How does an antibody grip a surface where acidic side chains sit among prolines, aromatic rings and loop backbone? Every polar group it buries gives up water and needs a partner in return. That is the problem posed by our target, a helix-turn-helix domain protein from Roseburia.

Here is the target: MIINNIRRVIRSKGLKQCVVAEKAGFTPNAFSSMLNERKAIMAEYIPDIALALGVSVNELYKKGDD

And here is the starting antibody Fv: VH: QVQLVQSGAEVKKPGASVKVSCKASGYTFTDTVIHWVRQAPGQGLEWMGYIINSEGSAKYAQNFQDRVTMTRDTSISTAYMELSRLRSDDTAVYYCARPLNPDRIANMKYWGQGTTVTVSS VL: DIVMSQSPSSLSASVGDRVTITCKSSQSLTRLNPNKNSLAWYQQKPGKSPKLLIYWGSKLVSGVPDRFSGSGSGTDFTLTISSLQPEDFATYYCQQDRDGFTFGQGTKLEIK

Here is the predicted structure of the unmutated complex.
Amino acid sequence: MIINNIRRVIRSKGLKQCVVAEKAGFTPNAFSSMLNERKAIMAEYIPDIALALGVSVNELYKKGDD
Amino acid sequence: QVQLVQSGAEVKKPGASVKVSCKASGYTFTDTVIHWVRQAPGQGLEWMGYIINSEGSAKYAQNFQDRVTMTRDTSISTAYMELSRLRSDDTAVYYCARPLNPDRIANMKYWGQGTTVTVSS
Amino acid sequence: DIVMSQSPSSLSASVGDRVTITCKSSQSLTRLNPNKNSLAWYQQKPGKSPKLLIYWGSKLVSGVPDRFSGSGSGTDFTLTISSLQPEDFATYYCQQDRDGFTFGQGTKLEIK
């Protein structure tokens, strides 16, 4: 759910995943692992990811979030 | 136990290049980054850049962009920093460092012992 | 570029004193999570590598004595040593990690 929203924002804004990772303060490997569900996305990471994507936290939880 | 062991002291003439190594152990080298930081005699710490060990790509501080190259050899868990066109004010101790959390880039917890580079005529 | 300024540049103190070192940044280091400022404090003794003391502005690294504390937010940050010990005489650096990894110029803490 949240992972799909992150991927959608990356795609729609034409961002590079490795650049987003670094802006959010993660190594590219760690971020890739999160997006491929090999590593958990902790709730405390969400503000950093939202900031790196240039969106609000609410954007990452929209539609289909419970 | 995370360890970073650096190559020995170097003496260089102006205009030359220096390549300092940083061998890592105690963790999976490709999980994180290695930072490079230098300190001129009697001066503060100056960040030079970091290399992403898995990808081999680097981010450099603006002041070093045109003279520094950071590389690594994943087969021997070793990061390298090369500084070209050396000047006397490049005389410094050069450190490598690794983040506290390997998933993060910031907060340099583990440091090499430092490599003294002296640039003199 | 984020400029980091420390004060004082040097400080003389006695064992047992309470010591305060300040660090100012040219831009806010507060993130969306106000408990995780993009600021760290390092200690360095002569001839030794730096030692990370505090990260996120106030989080103490495991193994660092609790006489060290960090506080502040926005652009103003403070490192406090509540009761100075002989081993605390060193140079202290703040570092921002919001944009790049800029160190302050350092504060040298000396025996009075």

All the structures and binding effects here are computed, and only experiments could confirm them. H: and L: mark the binder's heavy and light chains, target residues have no prefix, and numbering runs sequentially along each chain.

At the outset, CDR-H3 lies along target residues G25 to T27, CDR-H1 and CDR-H2 meet N29 and P28, and CDR-L1 faces E44, P47 and D48. Each step builds on the current lead, the best design so far.

## Step 1: H:P102H, H:R104Y and L:L32K

Adding H:P102H, H:R104Y and L:L32K should make binding weaker. Beforehand, in CDR-H3, H:P102 grazes T27, while H:R104 hydrogen-bonds to the A24 backbone, rests on F26 and pairs with D48. In CDR-L1, L:L32 sits against P47. The mutant cannot be placed reliably on the target, so we have no new contacts to read and no single mutation to blame. We keep the starting design.

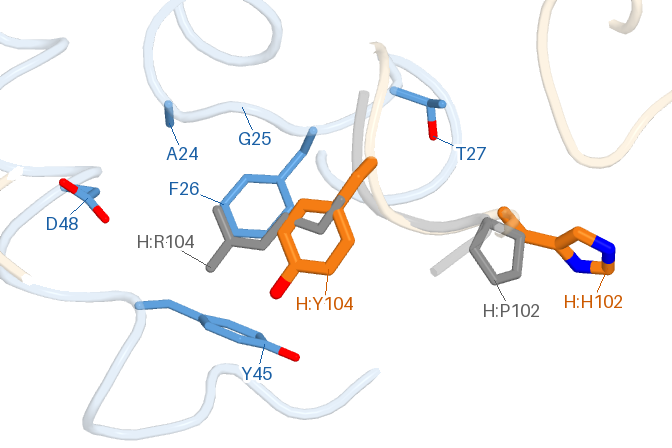
H:R104Y and H:P102H near A24, F26, T27 and D48, with old side chains gray, new ones orange and target residues blue. These views use one predicted model apiece and draw its polar contacts as dashes; the description keeps to bonds found in a majority of the models.

## Step 2: H:T32H

Put simply, H:T32H is predicted to make the binder stick less tightly. This CDR-H1 threonine only brushes T27. A bulky ring may not fit here, but the mutant gives no trustworthy complex in which to check. We leave it behind.

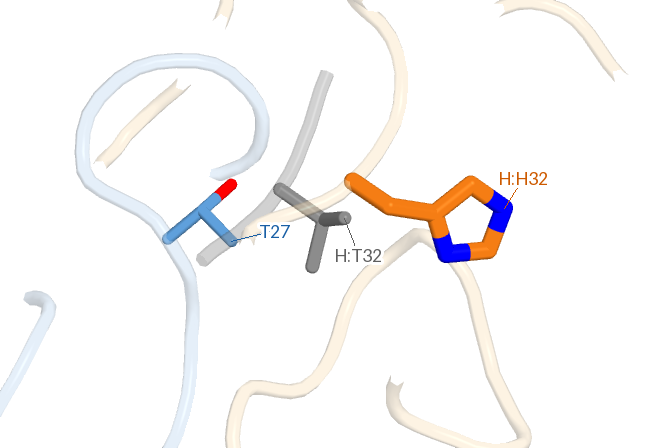
H:T32H beside target T27.

## Step 3: L:L32G

With L:L32G, affinity is expected to increase. Leucine's contact with P47 gives way to a hydrogen bond from the glycine backbone to D48. Removing the side chain plausibly lets CDR-L1 bring its main chain up to the carboxylate. Elsewhere, H:K59 gains a salt bridge with E22, and H:R104 loses its bridge with D48. This becomes the current lead.

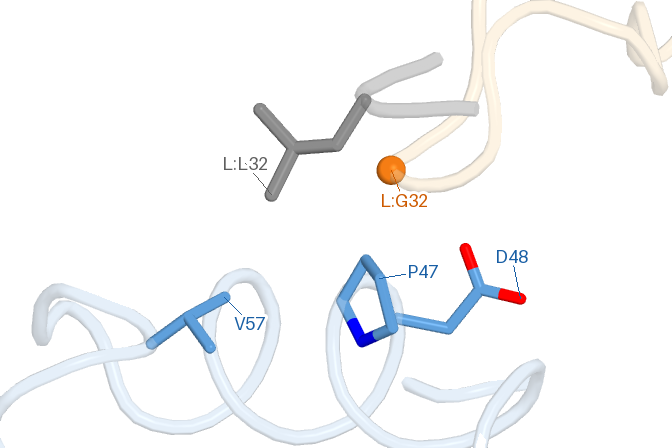
L:L32G with target P47, D48 and V57.

## Step 4: H:D31G, H:P102L and H:R104Q

Make H:D31G, H:P102L and H:R104Q together, and predicted affinity goes down. The first two positions only skim the target before and after, and glutamine lies against F26 as arginine did. Farther off, H:I105 leaves F26 and L:K36 loses its salt bridge with E44, while L:R31 settles against D48. Removing a positive charge near an acidic surface may contribute, though nothing isolates that effect. The current lead stands.

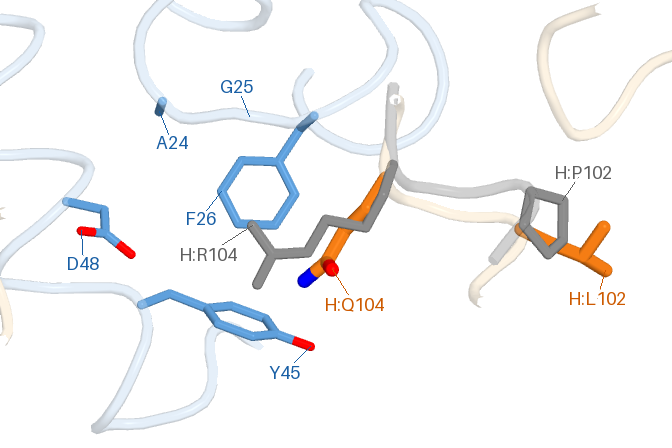
H:R104Q and H:P102L near target F26, Y45 and D48.

## Step 5: H:I52Y, H:I105L and L:R31Y

For H:I52Y, H:I105L and L:R31Y, computed binding is far lower. In CDR-H2, H:Y52 keeps isoleucine's contact with P28, reaches T27 and hydrogen-bonds to N29. H:L105 preserves the backbone bond to G25. But L:Y31 merely leans on D48 where arginine formed a salt bridge, and the L:K36 bridge to E44 goes too, although H:R104 regains D48. Poorer charge pairing in CDR-L1 may outweigh the added contacts, but we cannot apportion the loss. We discard all three.

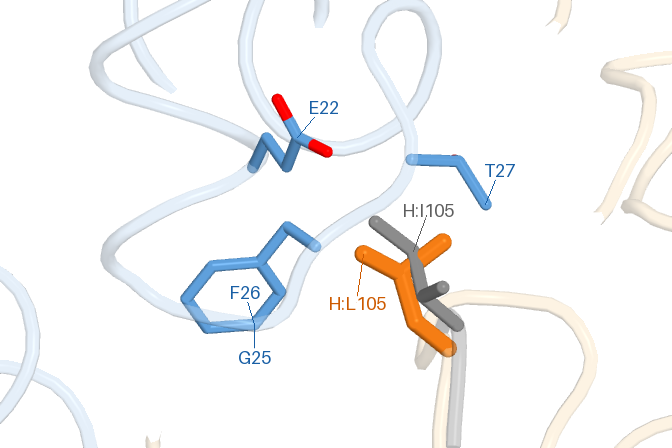
H:I105L with target E22, G25, F26 and T27.

## Step 6: L:P34S

Adding L:P34S should make binding tighter. Neither residue has a lasting target contact, so the effect is presumably indirect: replacing proline frees the CDR-L1 backbone and may let the antibody settle differently. H:N101 and H:D103 gain hydrogen bonds to Y45, and H:D103 reaches M34. Meanwhile H:I105 leaves E22, and the salt bridges from L:R31 to D48 and L:K36 to E44 disappear. Serine joins the current lead.

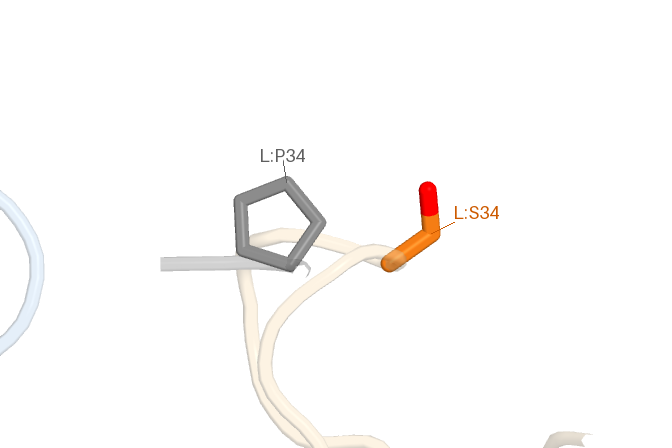
L:P34S, with no target residue near enough to draw.

## Step 7: L:W56K

L:W56K is expected to loosen the binder's hold. The CDR-L2 tryptophan just grazes E44, and lysine finds no stable partner despite its complementary charge. H:D103 also loses M34, while H:R104 gains a bond to the A24 backbone. Perhaps the large ring supports neighbouring loops; its direct contact explains little. Tryptophan stays.

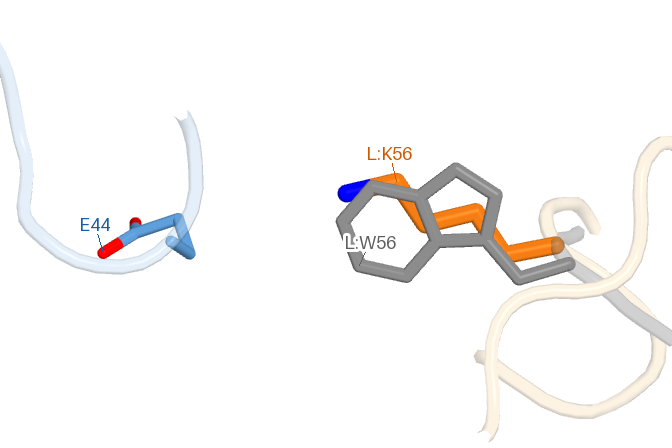
L:W56K beside target E44.

## Step 8: L:K36Y

If we make L:K36Y, affinity is predicted to decrease. In the current lead, this CDR-L1 lysine hydrogen-bonds to the E44 backbone and forms a salt bridge with D48. Tyrosine only rests against D48. An ammonium group seems to suit these oxygens better than a neutral ring, even though L:R31 picks up a bridge to D48 in the mutant. We keep lysine.

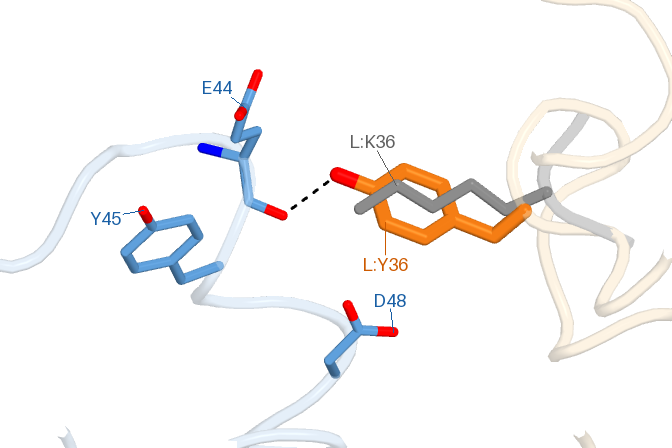
L:K36Y with target E44, Y45 and D48.

## Step 9: H:S54K, L:R31S and L:W56Y

Combine H:S54K, L:R31S and L:W56Y, and the affinity prediction points down. Lysine meets N29 just as the CDR-H2 serine did. L:R31S trades a faint touch on L51 for one on P47, and L:W56Y loses its slight contact with E44. CDR-H3 also gives up M34 and its hydrogen bonds to Y45, which may matter more than new contacts at E22 and A24. No single cause emerges, and none of the three is kept.

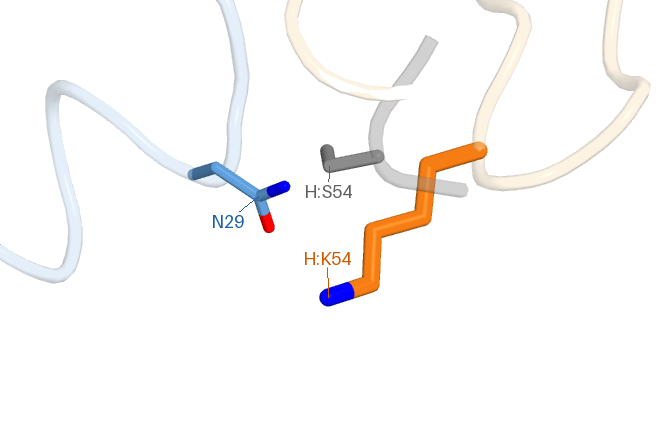
H:S54K beside target N29.

## Step 10: L:G32N

For L:G32N, modelled binding is lower. Both residues only brush L51, and L:R31 even gains a salt bridge with D48, so contacts do not explain this. Since glycine now outranks both leucine and asparagine, CDR-L1 may need its small size or flexibility. Glycine remains.

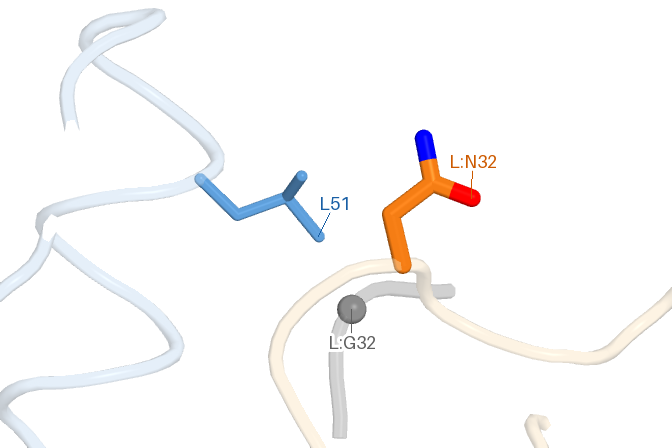
L:G32N beside target L51.

## Step 11: H:D103Q

Introducing H:D103Q should make binding much weaker. This CDR-H3 aspartate bonds backbone to backbone with T27, nestles against A30, M34 and K39, hydrogen-bonds to Y45 and forms a salt bridge with K39. Glutamine keeps T27, A30 and Y45 but loses M34 and K39, and its neighbours H:N101 and H:R104 let go of Y45. The likely lesson is that a longer, neutral amide cannot replace a short carboxylate facing lysine. We retain aspartate.

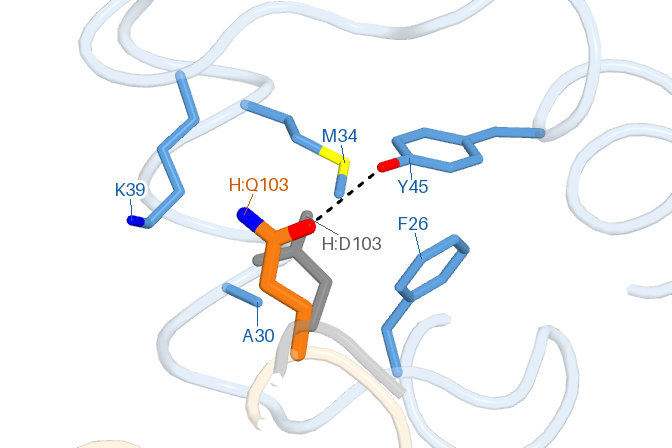
H:D103Q among target A30, M34, K39 and Y45.

## Step 12: H:D31P, L:T30G and L:N33Q

Together, H:D31P, L:T30G and L:N33Q are predicted to make the binder stick more tightly. In CDR-H1, proline sits against N29, which aspartate only skimmed. In CDR-L1, L:T30G has no steady partner before or after. L:Q33, unlike the shorter asparagine, reaches S56 and V57 and hydrogen-bonds to the V57 backbone.

CDR-H2 gains as well: H:Y50 and H:I52 engage E22, and H:S54 hydrogen-bonds to N29. CDR-H3, however, loses M34 and its bonds to Y45. Glutamine's extra reach is an attractive explanation, but credit belongs to the group, and all three enter the current lead.

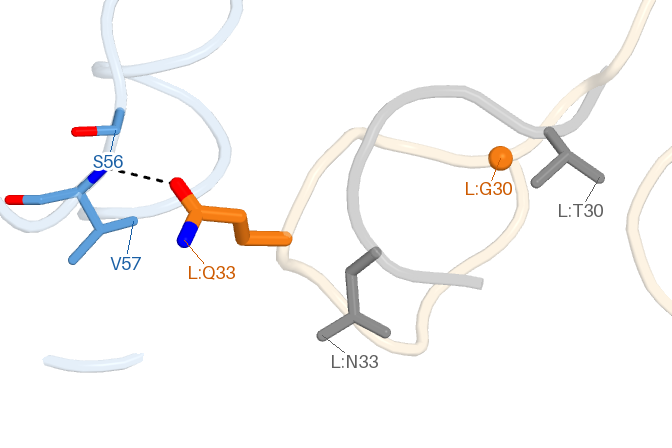
L:N33Q and L:T30G with target S56 and V57.

## Step 13: H:E55I

With H:E55I, affinity is expected to stay roughly put. The CDR-H2 glutamate lies against P28, whereas isoleucine makes no persistent contact. That touch appears to be worth little, and the current lead is unchanged.

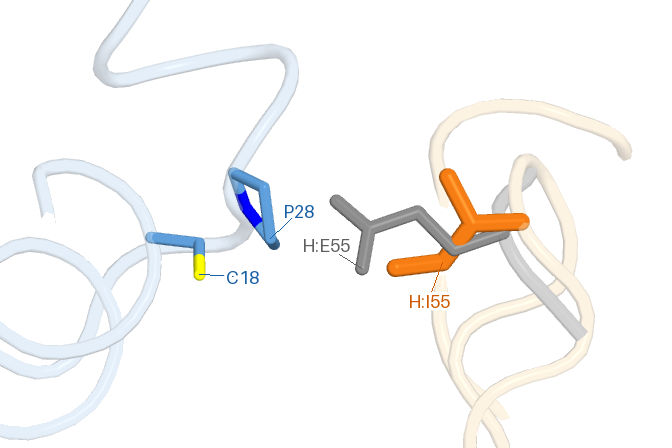
H:E55I with target C18 and P28.

## Step 14: H:P31D, L:Q33N and L:S34P

Apply H:P31D, L:Q33N and L:S34P, and computed affinity falls steeply. Each restores a starting residue. Aspartate gives up the packing against N29, asparagine loses S56 and V57 and only grazes P47, and proline lacks serine's light touch on P47 and D48. This supports the value of the three replaced residues as a set, without ranking them. We stay with the current lead.

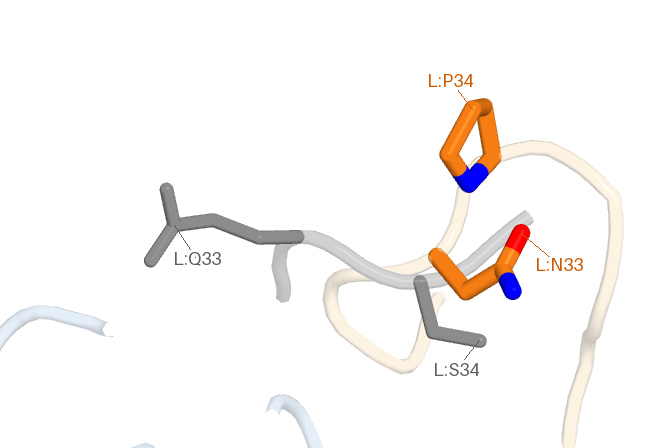
L:Q33N and L:S34P, with the old binder laid onto the new pose and no target residue near enough to draw.

## Step 15: H:Y50H

For H:Y50H, predicted binding is about steady. The CDR-H2 tyrosine hydrogen-bonds to E22, while the shorter histidine has no regular partner. Water may satisfy that carboxylate nearly as well. With nothing gained, we keep tyrosine.

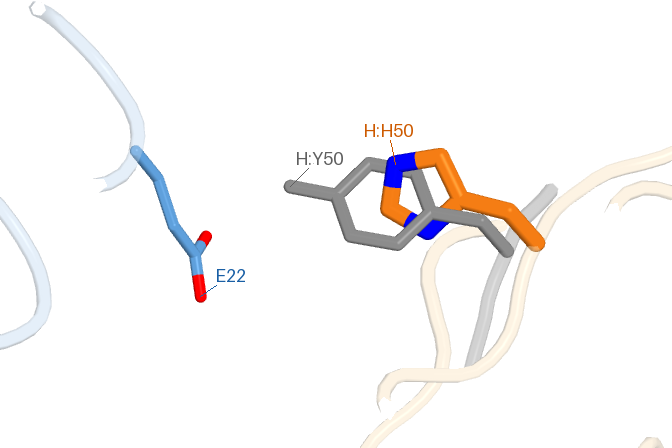
H:Y50H beside target E22.

## Step 16: H:T32V

Adding H:T32V should make little difference to binding. Threonine's faint contact with T27 disappears, and H:I52 slips off E22. Valine has threonine's shape without its hydroxyl, so, recalling histidine in step 2, size seems to matter more here than polarity. Threonine stays.

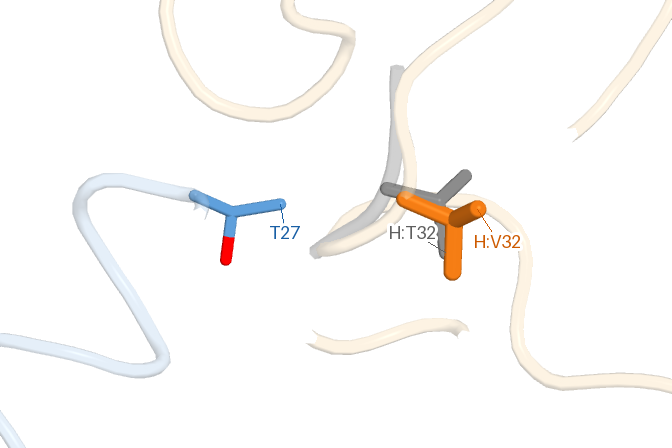
H:T32V beside target T27.

## Step 17: H:E55A

H:E55A is predicted to leave the binder sticking much as before. Like isoleucine, alanine drops the P28 contact at no apparent cost, suggesting that neither charge nor length is needed here. The current lead holds.

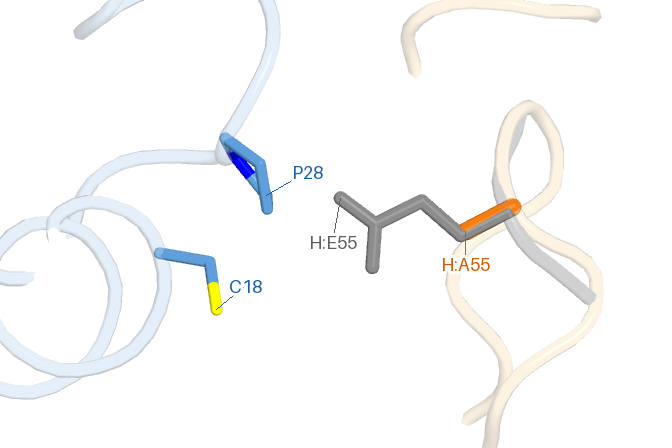
H:E55A with target C18 and P28.

## What this target wants

The best design overall comes from step 12. It carries H:D31P, L:T30G, L:L32G, L:N33Q and L:P34S, has a confidently modelled interface, and is predicted to bind far better than the start.

Its sequence is: VH: QVQLVQSGAEVKKPGASVKVSCKASGYTFTPTVIHWVRQAPGQGLEWMGYIINSEGSAKYAQNFQDRVTMTRDTSISTAYMELSRLRSDDTAVYYCARPLNPDRIANMKYWGQGTTVTVSS VL: DIVMSQSPSSLSASVGDRVTITCKSSQSLGRGQSNKNSLAWYQQKPGKSPKLLIYWGSKLVSGVPDRFSGSGSGTDFTLTISSLQPEDFATYYCQQDRDGFTFGQGTKLEIK

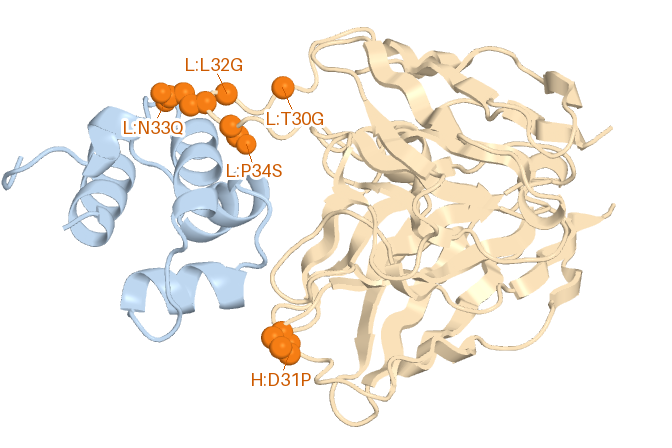
The whole final complex, with the target pale blue, the binder pale orange and side chains that differ from the start as orange spheres.

The predictions favor a CDR-H3 that pairs its backbone with G25 and T27 and presents a short acid, H:D103, to K39. Beside it, the best design keeps the positive H:R104 at F26 and D48 and the branched H:I105 against E22 and F26, though these two change only in combinations.

In CDR-L1, they favor lysine at L:36 near the acidic patch, glycine at L:32 and serine over proline at L:34. Glutamine at L:33, reaching the V57 backbone, is favored in company with glycine at L:30 and proline at H:31. L:R31 supplies another positive partner for D48.

H:50 and H:55 tolerate the substitutions tried, and H:32 accepts valine. The predictions argue against histidine at H:32, lysine in place of L:W56, and the neutral replacements tried at H:D103 and L:K36. Extra contacts alone promise little: this site appears to prefer well-placed charges, backbone hydrogen bonds and a light-chain loop free to fit.